Target, a Rap1a/Tai family immunity protein from Pelagibacterium sp.: MDGNELHQECESYSPACWGFVAGVADALESIAGSAIPHTCRPLEVELRQVVDLAKNTLAENPAQRHRAAFNILAEAFAETWPCR
Starting binder, a 70-residue minibinder: MKKIYEGSDGEVVSSDELKKLLNEDDGESFIKKIGDNYFLTKVKIDKNGRLELFVAEITKEEAEELLKSR

The two are predicted to dock like this:
Amino acid sequence: MDGNELHQECESYSPACWGFVAGVADALESIAGSAIPHTCRPLEVELRQVVDLAKNTLAENPAQRHRAAFNILAEAFAETWPCR
Amino acid sequence: MKKIYEGSDGEVVSSDELKKLLNEDDGESFIKKIGDNYFLTKVKIDKNGRLELFVAEITKEEAEELLKSR
Repeated sequence: MDGNELHQECESYSPACWGFVAGVADALESIAGSAIPHTCRPLEVELRQVVDLAKNTLAENPAQRHRAAFNILAEAFAETWPCR
Repeated sequence: MKKIYEGSDGEVVSSDELKKLLNEDDGESFIKKIGDNYFLTKVKIDKNGRLELFVAEITKEEAEELLKSR
């Protein structure tokens, strides 16, 4: 799935958008190279906010939409919620 | 950011395809309820350190069966 496909799904908040975006966010928290997750999302952040971040990232960066959606989201999420 | 994300990929697949991937002894899987919908996610790391993500929408019955088999 590339950024163009995910952008279309997320414009309507489709189940595919919610599922894929949540899956990416959870995977980045679950997989750690040295027992440290790739992102550290605060507990107060709602899933709708995560989906909106993904949607806005895709909307604001049309030149990058040909990239894999996973990579676009992973970069945005790691920038927004870095781990210490 | 690490360049490890470059070359990583994610796909929405059928529940049947994802269940076959659960038989592989690699990576992690989890089930998430979002509203009235259930999703199964599998993530694994290839030999180059790249992440491979698979997501499927599943039924409530499928989610319950998977949780019982764990």

The binder lays a four-stranded sheet and the loop before it across a largely nonpolar surface on the target's helices. In the starting design, Val12, Leu53 and Val55 gather around the target's Phe20, while Leu51 and Leu53 reach its Phe70. Ile34 meets Trp18 and Leu47, and Phe39 meets Pro15 and Gly19. Polar contacts frame this core: binder Lys32 forms a salt bridge with the target's Asp26, binder Glu11 hydrogen-bonds to the backbone of Met1, and loop residue Tyr5 lies near His38 and Ala74. All structures and binding outcomes here come from computer models; none has been measured.

What would you expect if Asp9Ser and Val12Ile were applied together? Both residues are on strand 1. Asp9 only grazes the target's Met1, Ala68 and Phe70, while Val12 rests against Met1 and Phe20.

Expect stronger binding, by prediction. Ile12 keeps both of Val12's contacts and adds the target's Ala16; Ser9 still just brushes Phe70. The larger nonpolar side chain probably helps, though the pair can't be separated. Both substitutions carry forward into the new parent.

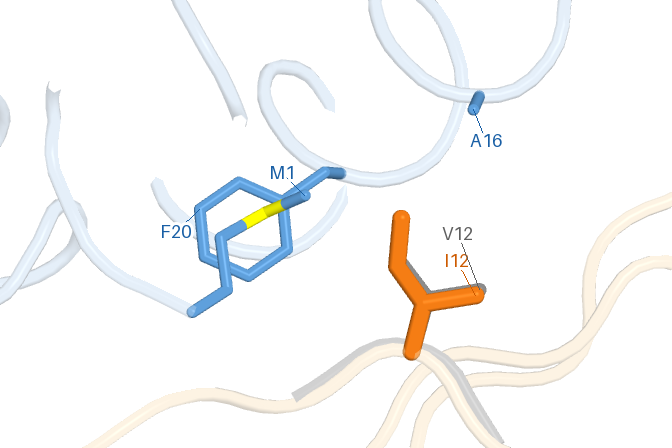
Val12Ile beside the target's Met1, Ala16 and Phe20, with the old side chain in gray, the new one in orange and the target's residues in blue. Dashes in these pictures mark polar contacts in a single prediction; the text follows the consensus of the predictions, so the two can differ.

Is the Ile12Tyr, Leu53Tyr variant a stronger or weaker binder than the parent? Ile12 touches Met1, Ala16 and Phe20. Leu53, on strand 4, sits among the target's Phe20, Gly23, Val24 and Phe70.

Weaker, by a large predicted margin. The model no longer places the binder reliably, so there are no new contacts to interpret. Two bulky rings with polar hydroxyls probably suit this nonpolar surface poorly. The parent stands.

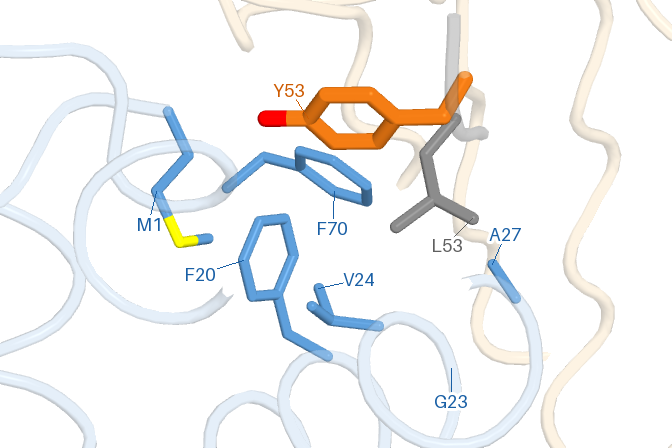
Leu53Tyr, with the target's Met1, Phe20, Gly23, Val24, Ala27 and Phe70.

Are Lys42Phe and Leu51Ile likely to hurt the interaction with the target? Lys42, on strand 3, has no steady contact with the target. Leu51, on strand 4, lies against Ile31 and Phe70.

No, they should actually help, according to the prediction. Ile51 keeps the same two neighbors and Phe42 still has no steady contact. Elsewhere, Tyr5 gains a hydrogen bond to the target's His38, which may contribute, but the contacts don't show which substitution matters. Both join the parent.

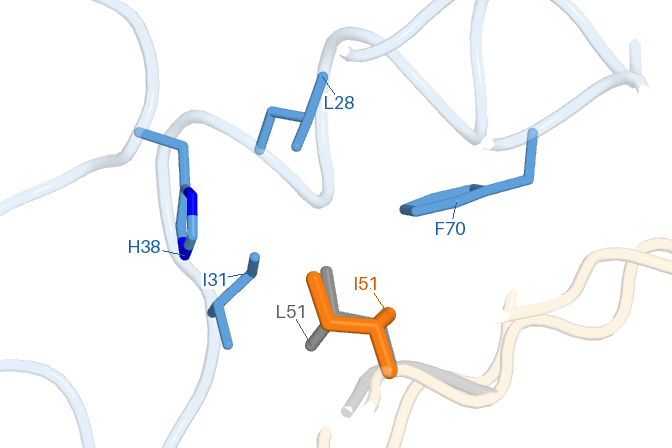
Leu51Ile, with the target's Leu28, Ile31, His38 and Phe70.

Is there any binding benefit from Gly7Glu with Lys32Arg? Gly7, in the loop, just reaches the target's Asn71. Lys32, on strand 2, rests on Ala22 and pairs with Asp26.

None; the pair is a predicted liability. Arg32 keeps the salt bridge but loses Ala22 and comes near the target's Arg41, where like charges probably repel. Glu7 makes no steady contact, and Tyr5 loses its hold on Leu28 and His38. The parent is unchanged.

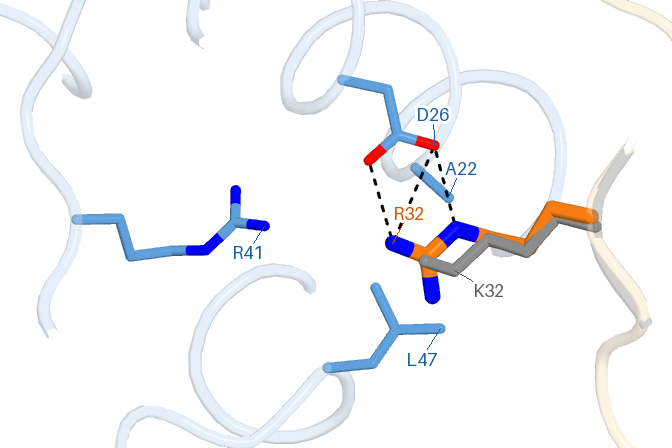
Lys32Arg, with the target's Ala22, Asp26, Arg41 and Leu47.

Is a variant with Phe30Tyr and Ile51Leu likely to gain or lose affinity for the target? Phe30, on strand 2, covers parts of Asp26, Ala27 and Ser30. Ile51 contacts Ile31 and Phe70.

It is likely to lose affinity, with a large predicted drop. Tyr30 keeps only a light touch on Ser30, while Leu51 holds both of its neighbors. The added hydroxyl may fit poorly beside Ala27, but Tyr5 also loses its His38 hydrogen bond, so the blame is shared. The parent remains.

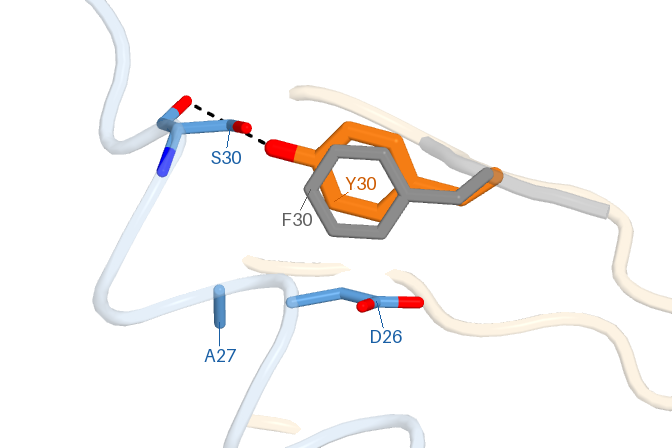
Phe30Tyr, with the target's Asp26, Ala27 and Ser30.

How would Tyr5Phe and Ile12Phe change the binder's engagement with the target? Tyr5 spans Leu28, His38, Phe70, Asn71, Ala74 and Glu75, with hydrogen bonds to His38 and, through its backbone, Asn71. Ile12 touches Met1, Ala16 and Phe20.

They weaken it, in the model's estimate. Phe5 keeps much of the nonpolar contact but loses both hydrogen bonds; without a hydroxyl, its side chain cannot replace the one to His38. Phe12 keeps only Ala16. Either change could matter, and neither is adopted.

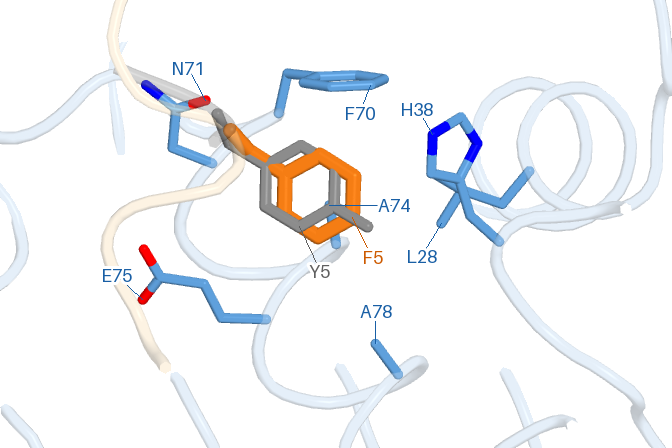
Tyr5Phe, with the target's Leu28, His38, Phe70, Asn71, Ala74, Glu75 and Ala78.

What would you expect from Tyr5Asn plus Gly7His? Tyr5 has the broad set of contacts just described, and Gly7 lightly meets Asn71.

Expect roughly unchanged binding, by prediction. That is surprising, since Asn5 merely brushes Asn71 and His7 finds no steady partner. Binder residues Lys2 and Ile4 move onto His38, and Ile4 also reaches Ala74, which may compensate. With no gain, the parent stays.

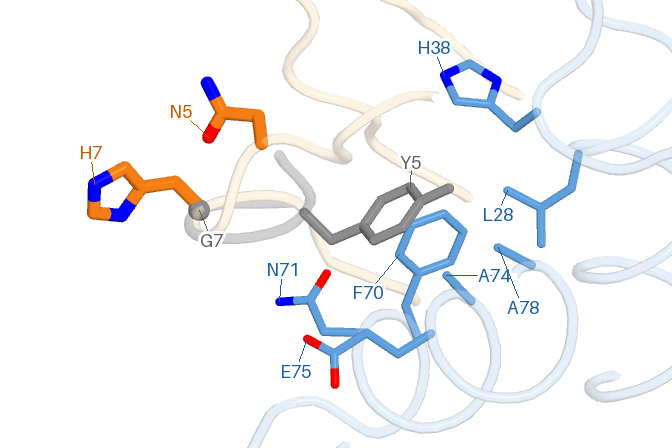
Tyr5Asn and Gly7His, with the target's Leu28, His38, Phe70, Asn71, Ala74, Glu75 and Ala78.

Is the Gly7Ser, Ile51Leu variant a stronger or weaker binder than the parent? Gly7 has its slight contact with Asn71, and Ile51 sits against Ile31 and Phe70.

Weaker, the model predicts. Leu51 keeps Phe70 but trades Ile31 for Ile36, and Tyr5 loses its hydrogen bond to His38. Ser7 behaves much like Gly7. The differently branched Leu may fit less well, though the pairing leaves that open. The parent holds.

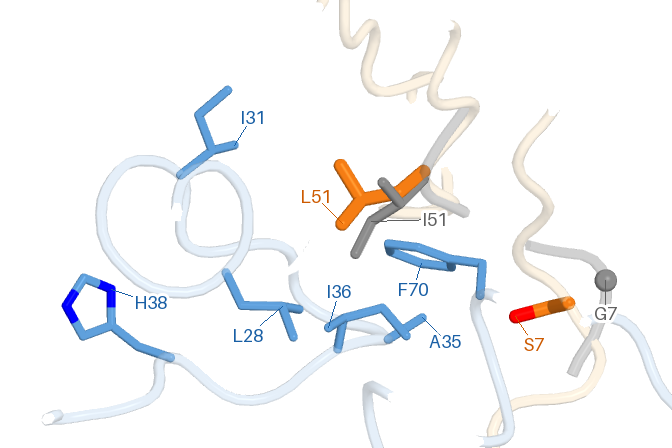
Ile51Leu and Gly7Ser, with the target's Leu28, Ile31, Ala35, Ile36, His38 and Phe70.

Could Glu28Met and Val55Ile hurt the interaction? Glu28, on strand 2, lies at the fringe near Ser30 and Ile31. Val55, on strand 4, contacts Phe20.

Yes, they likely hurt it, with a large predicted loss. Met28 now rests on Ser30 and Ile55 still meets Phe20, yet neighboring Leu53 gives up Phe20 and Phe30 gives up Ala27. The extra bulk at position 55 may disturb the packing, but that is only a guess. Neither substitution is kept.

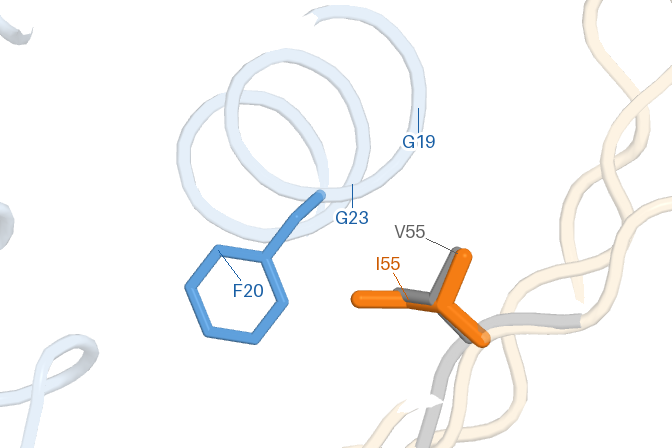
Val55Ile, with the target's Gly19, Phe20 and Gly23.

Do Ser8Thr and Val43Ile bring any binding benefit? Loop residue Ser8 touches Phe70, and Val43, on strand 3, touches Ala27.

No: a large predicted liability. Thr8 and Ile43 keep those same contacts, so the direct view doesn't explain the result. What changes is Tyr5, which loses Leu28, its packing against Asn71 and its hydrogen bond to His38. The parent is retained.

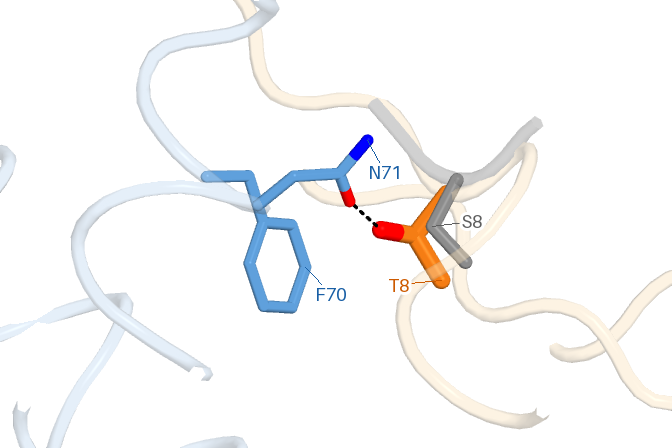
Ser8Thr, with the target's Phe70 and Asn71.

Is a variant with Glu11Ala and Leu53Arg likely to gain or lose affinity? The side chain of Glu11, on strand 1, hydrogen-bonds to Met1's backbone. Leu53 sits among Phe20, Val24 and Phe70.

It probably loses affinity, and the predicted loss is large. The model finds no dependable placement. Ala11 cannot make the side-chain hydrogen bond, and Arg53 would bring a positive charge to a nonpolar patch; either could be costly. The parent is untouched.

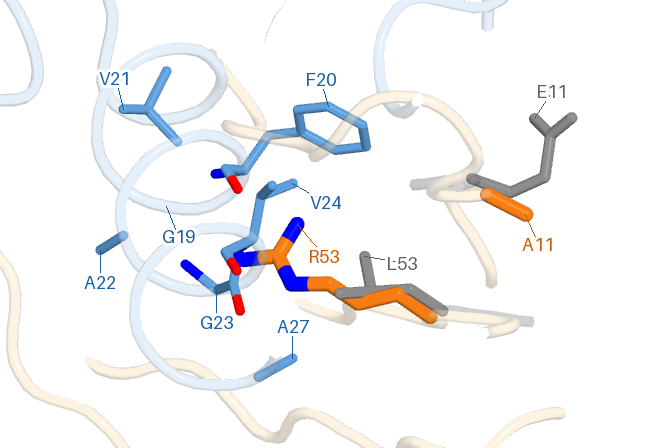
Leu53Arg and Glu11Ala, laid onto the earlier design's pose, with the target's Gly19, Phe20, Val21, Ala22, Gly23, Val24 and Ala27.

How would Glu6His and Val55Gly alter engagement with the target? Glu6, in the loop, has a marginal contact with Asn71, while Val55 covers Phe20.

They weaken it greatly, by prediction, and the modelled pose is again unreliable. Gly55 has no side chain to set against Phe20, a plausible cause, although Glu6His isn't ruled out. The parent continues.

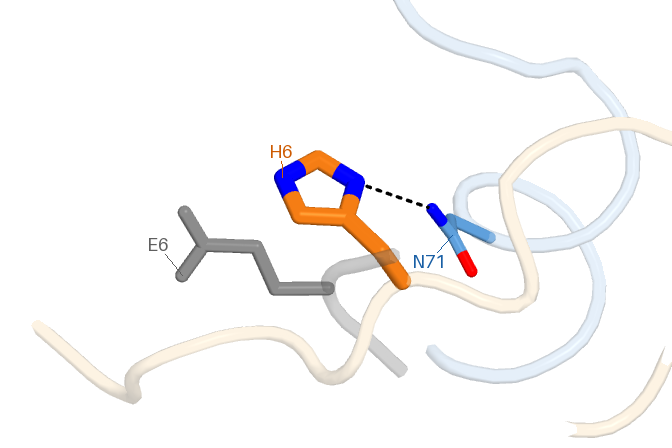
Glu6His, with the target's Asn71.

What would you expect if Lys2Ile and Glu28Arg were combined? Lys2, near the binder's start, lies along the target's Glu75. Glu28 skirts Ser30 and Ile31.

Expect much weaker binding, the prediction says. Neither new residue has a steady contact, and Tyr5 loses His38 and Glu75. Ile2 lacks the positive charge that suits Glu75, which may be part of the cause. Neither change is carried on.

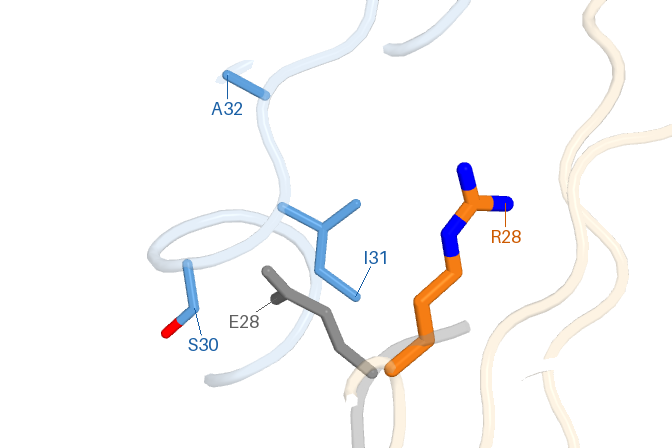
Glu28Arg, with the target's Ser30, Ile31 and Ala32.

Is the Glu28Met, Phe30Val variant stronger or weaker than the parent? Glu28 has only its fringe contacts, whereas Phe30 covers Asp26, Ala27 and Ser30.

Weaker, as modelled. Met28 gains Ala32, but Val30 has no steady contact, probably because it is too small to replace the ring. Binder Leu53 also shifts from Phe20 to Gly23. The parent stays in place.

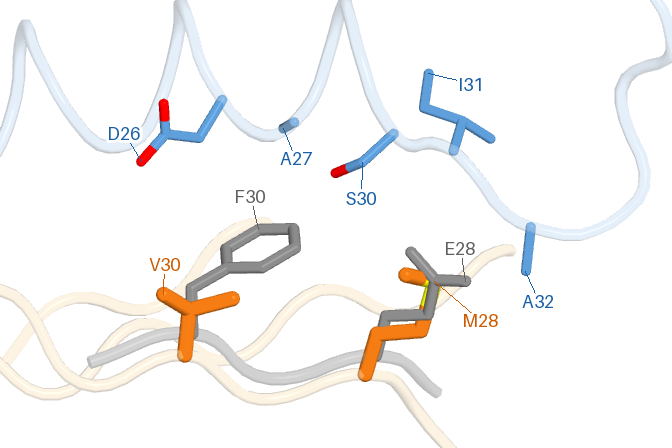
Glu28Met and Phe30Val, with the target's Asp26, Ala27, Ser30, Ile31 and Ala32.

Are Ile12Val and Glu28Tyr likely to harm binding? Ile12 holds Met1, Ala16 and Phe20, and Glu28 sits by Ser30 and Ile31.

Yes, a predicted loss. Val12 gives up Ala16, as expected of a smaller side chain, while Tyr28 settles on Ile31. Tyr5's hydrogen bond to His38 and Val43's contact with Ala27 also disappear, so the cause is not isolated. The parent is kept.

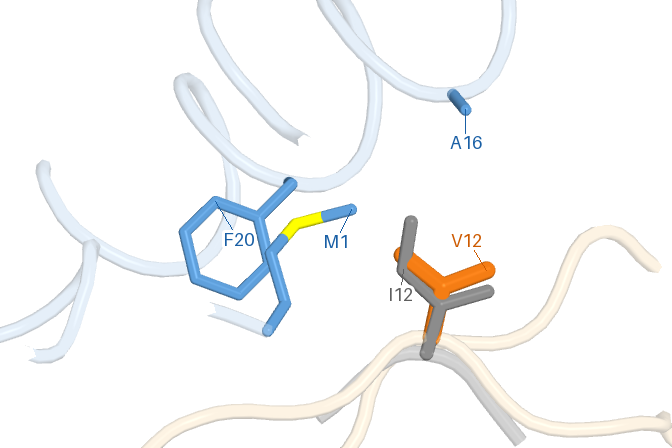
Ile12Val, with the target's Met1, Ala16 and Phe20.

Is there anything to gain from Phe39Tyr with Leu53Phe? Phe39, on strand 3, meets Pro15 and Gly19; Leu53 meets Phe20, Val24 and Phe70.

Nothing, by prediction; binding drops sharply. Yet Tyr39 adds a hydrogen bond to Pro15's backbone, and Phe53 touches more residues than Leu did. Phe53's bulk may strain the fit, and Tyr5 loses His38 and its packing on Asn71, but the contacts don't settle it. The parent survives.

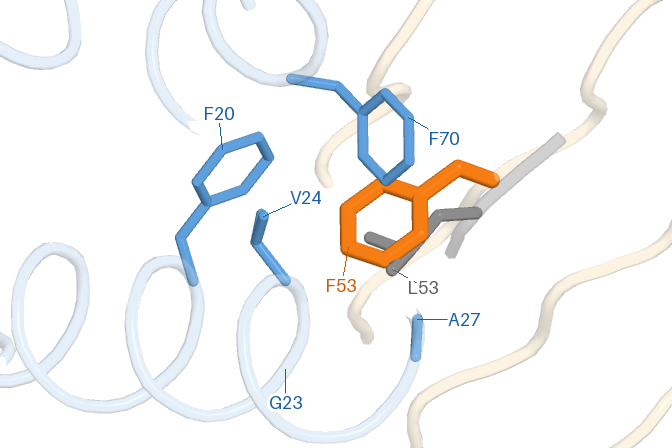
Leu53Phe, with the target's Phe20, Gly23, Val24, Ala27 and Phe70.

Would Gly7Phe and Leu53Trp gain or lose affinity? Gly7 barely reaches Asn71, and Leu53 occupies its place between Phe20, Val24 and Phe70.

They likely lose a great deal, according to the model, which cannot settle on a trustworthy pose. Trp53 is probably too large for Leu53's place, though Phe7 may add to the trouble. The parent is unaffected.

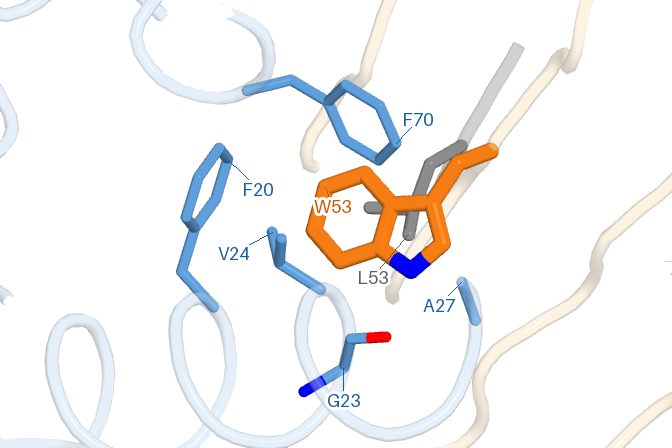
Leu53Trp, with the target's Phe20, Gly23, Val24, Ala27 and Phe70.

How would Asn37Tyr and Leu53Pro change engagement? Asn37, on strand 3, skims Pro15. Leu53 has the same three neighbors as before.

They weaken it severely, by prediction. Tyr37 packs against Pro15, but Pro53 retains only Phe70, and Tyr5 loses both hydrogen bonds. Proline fits poorly within a strand, a likely reason for the loss. Neither substitution is accepted.

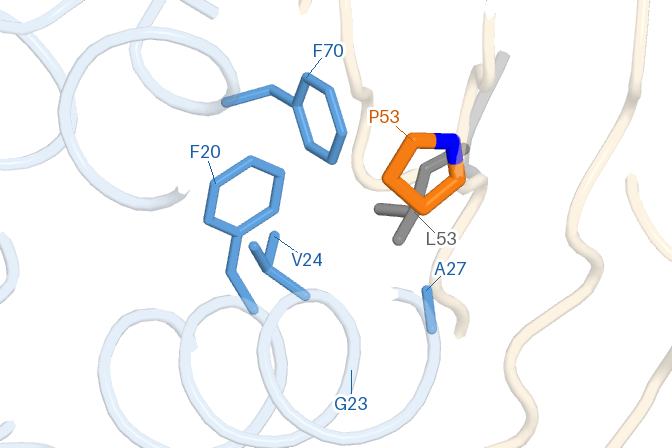
Leu53Pro, with the target's Phe20, Gly23, Val24, Ala27 and Phe70.

What would you expect from Lys2Glu and Glu57Asp? Lys2 lies along Glu75, and Glu57, on strand 4, slightly touches Pro15.

Expect weaker binding, by prediction. Both new residues lack steady contacts. Glu2 puts a negative charge where Lys2 had faced the target's negative Glu75, so repulsion is a reasonable inference. The parent is again unchanged.

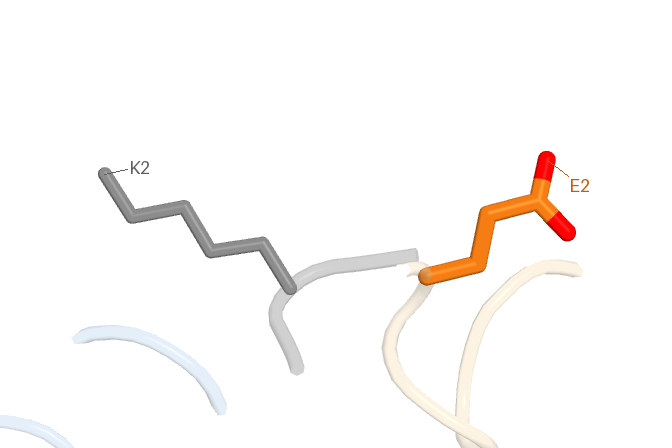
Lys2Glu, with the old binder laid onto the new pose and no target residue close enough to be drawn.

The overall best is therefore the parent carrying Asp9Ser, Val12Ile, Lys42Phe and Leu51Ile, predicted to bind far better than the starting design: MKKIYEGSSGEIVSSDELKKLLNEDDGESFIKKIGDNYFLTFVKIDKNGRIELFVAEITKEEAEELLKSR

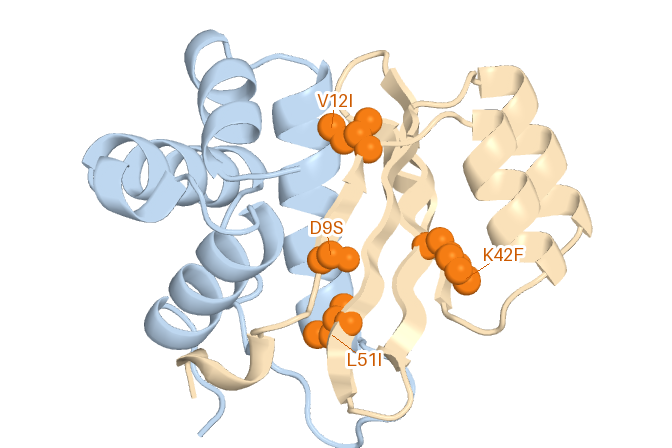
The whole final complex, with the target in pale blue, the binder in pale orange and the side chains that differ from the start as orange spheres.

What does this target want from a binder? The predictions favor a snug nonpolar core. Position 53 needs Leu: Tyr, Arg, Phe, Trp and Pro all appear in much weaker variants. Position 12 favors Ile over Val, Phe or Tyr, and position 51 seems to favor Ile over Leu. Val55 looks best left alone, since both Ile and Gly accompany large losses. Phe30 suits its spot better than Tyr or Val.

Around that core, charge should match. Lys32 faces Asp26, with Arg a poorer choice, and Lys2 suits Glu75 better than Ile or Glu. Glu11 is worth keeping for its bond to Met1's backbone. Tyr5 makes many contacts, but its importance is uncertain: the Phe variant is weaker, while the Asn variant holds level.

Avoid oversized rings, charge or proline at position 53, and don't assume that more contacts mean better binding. Every variant here changes two residues at once, so these are leanings for single positions, not proof.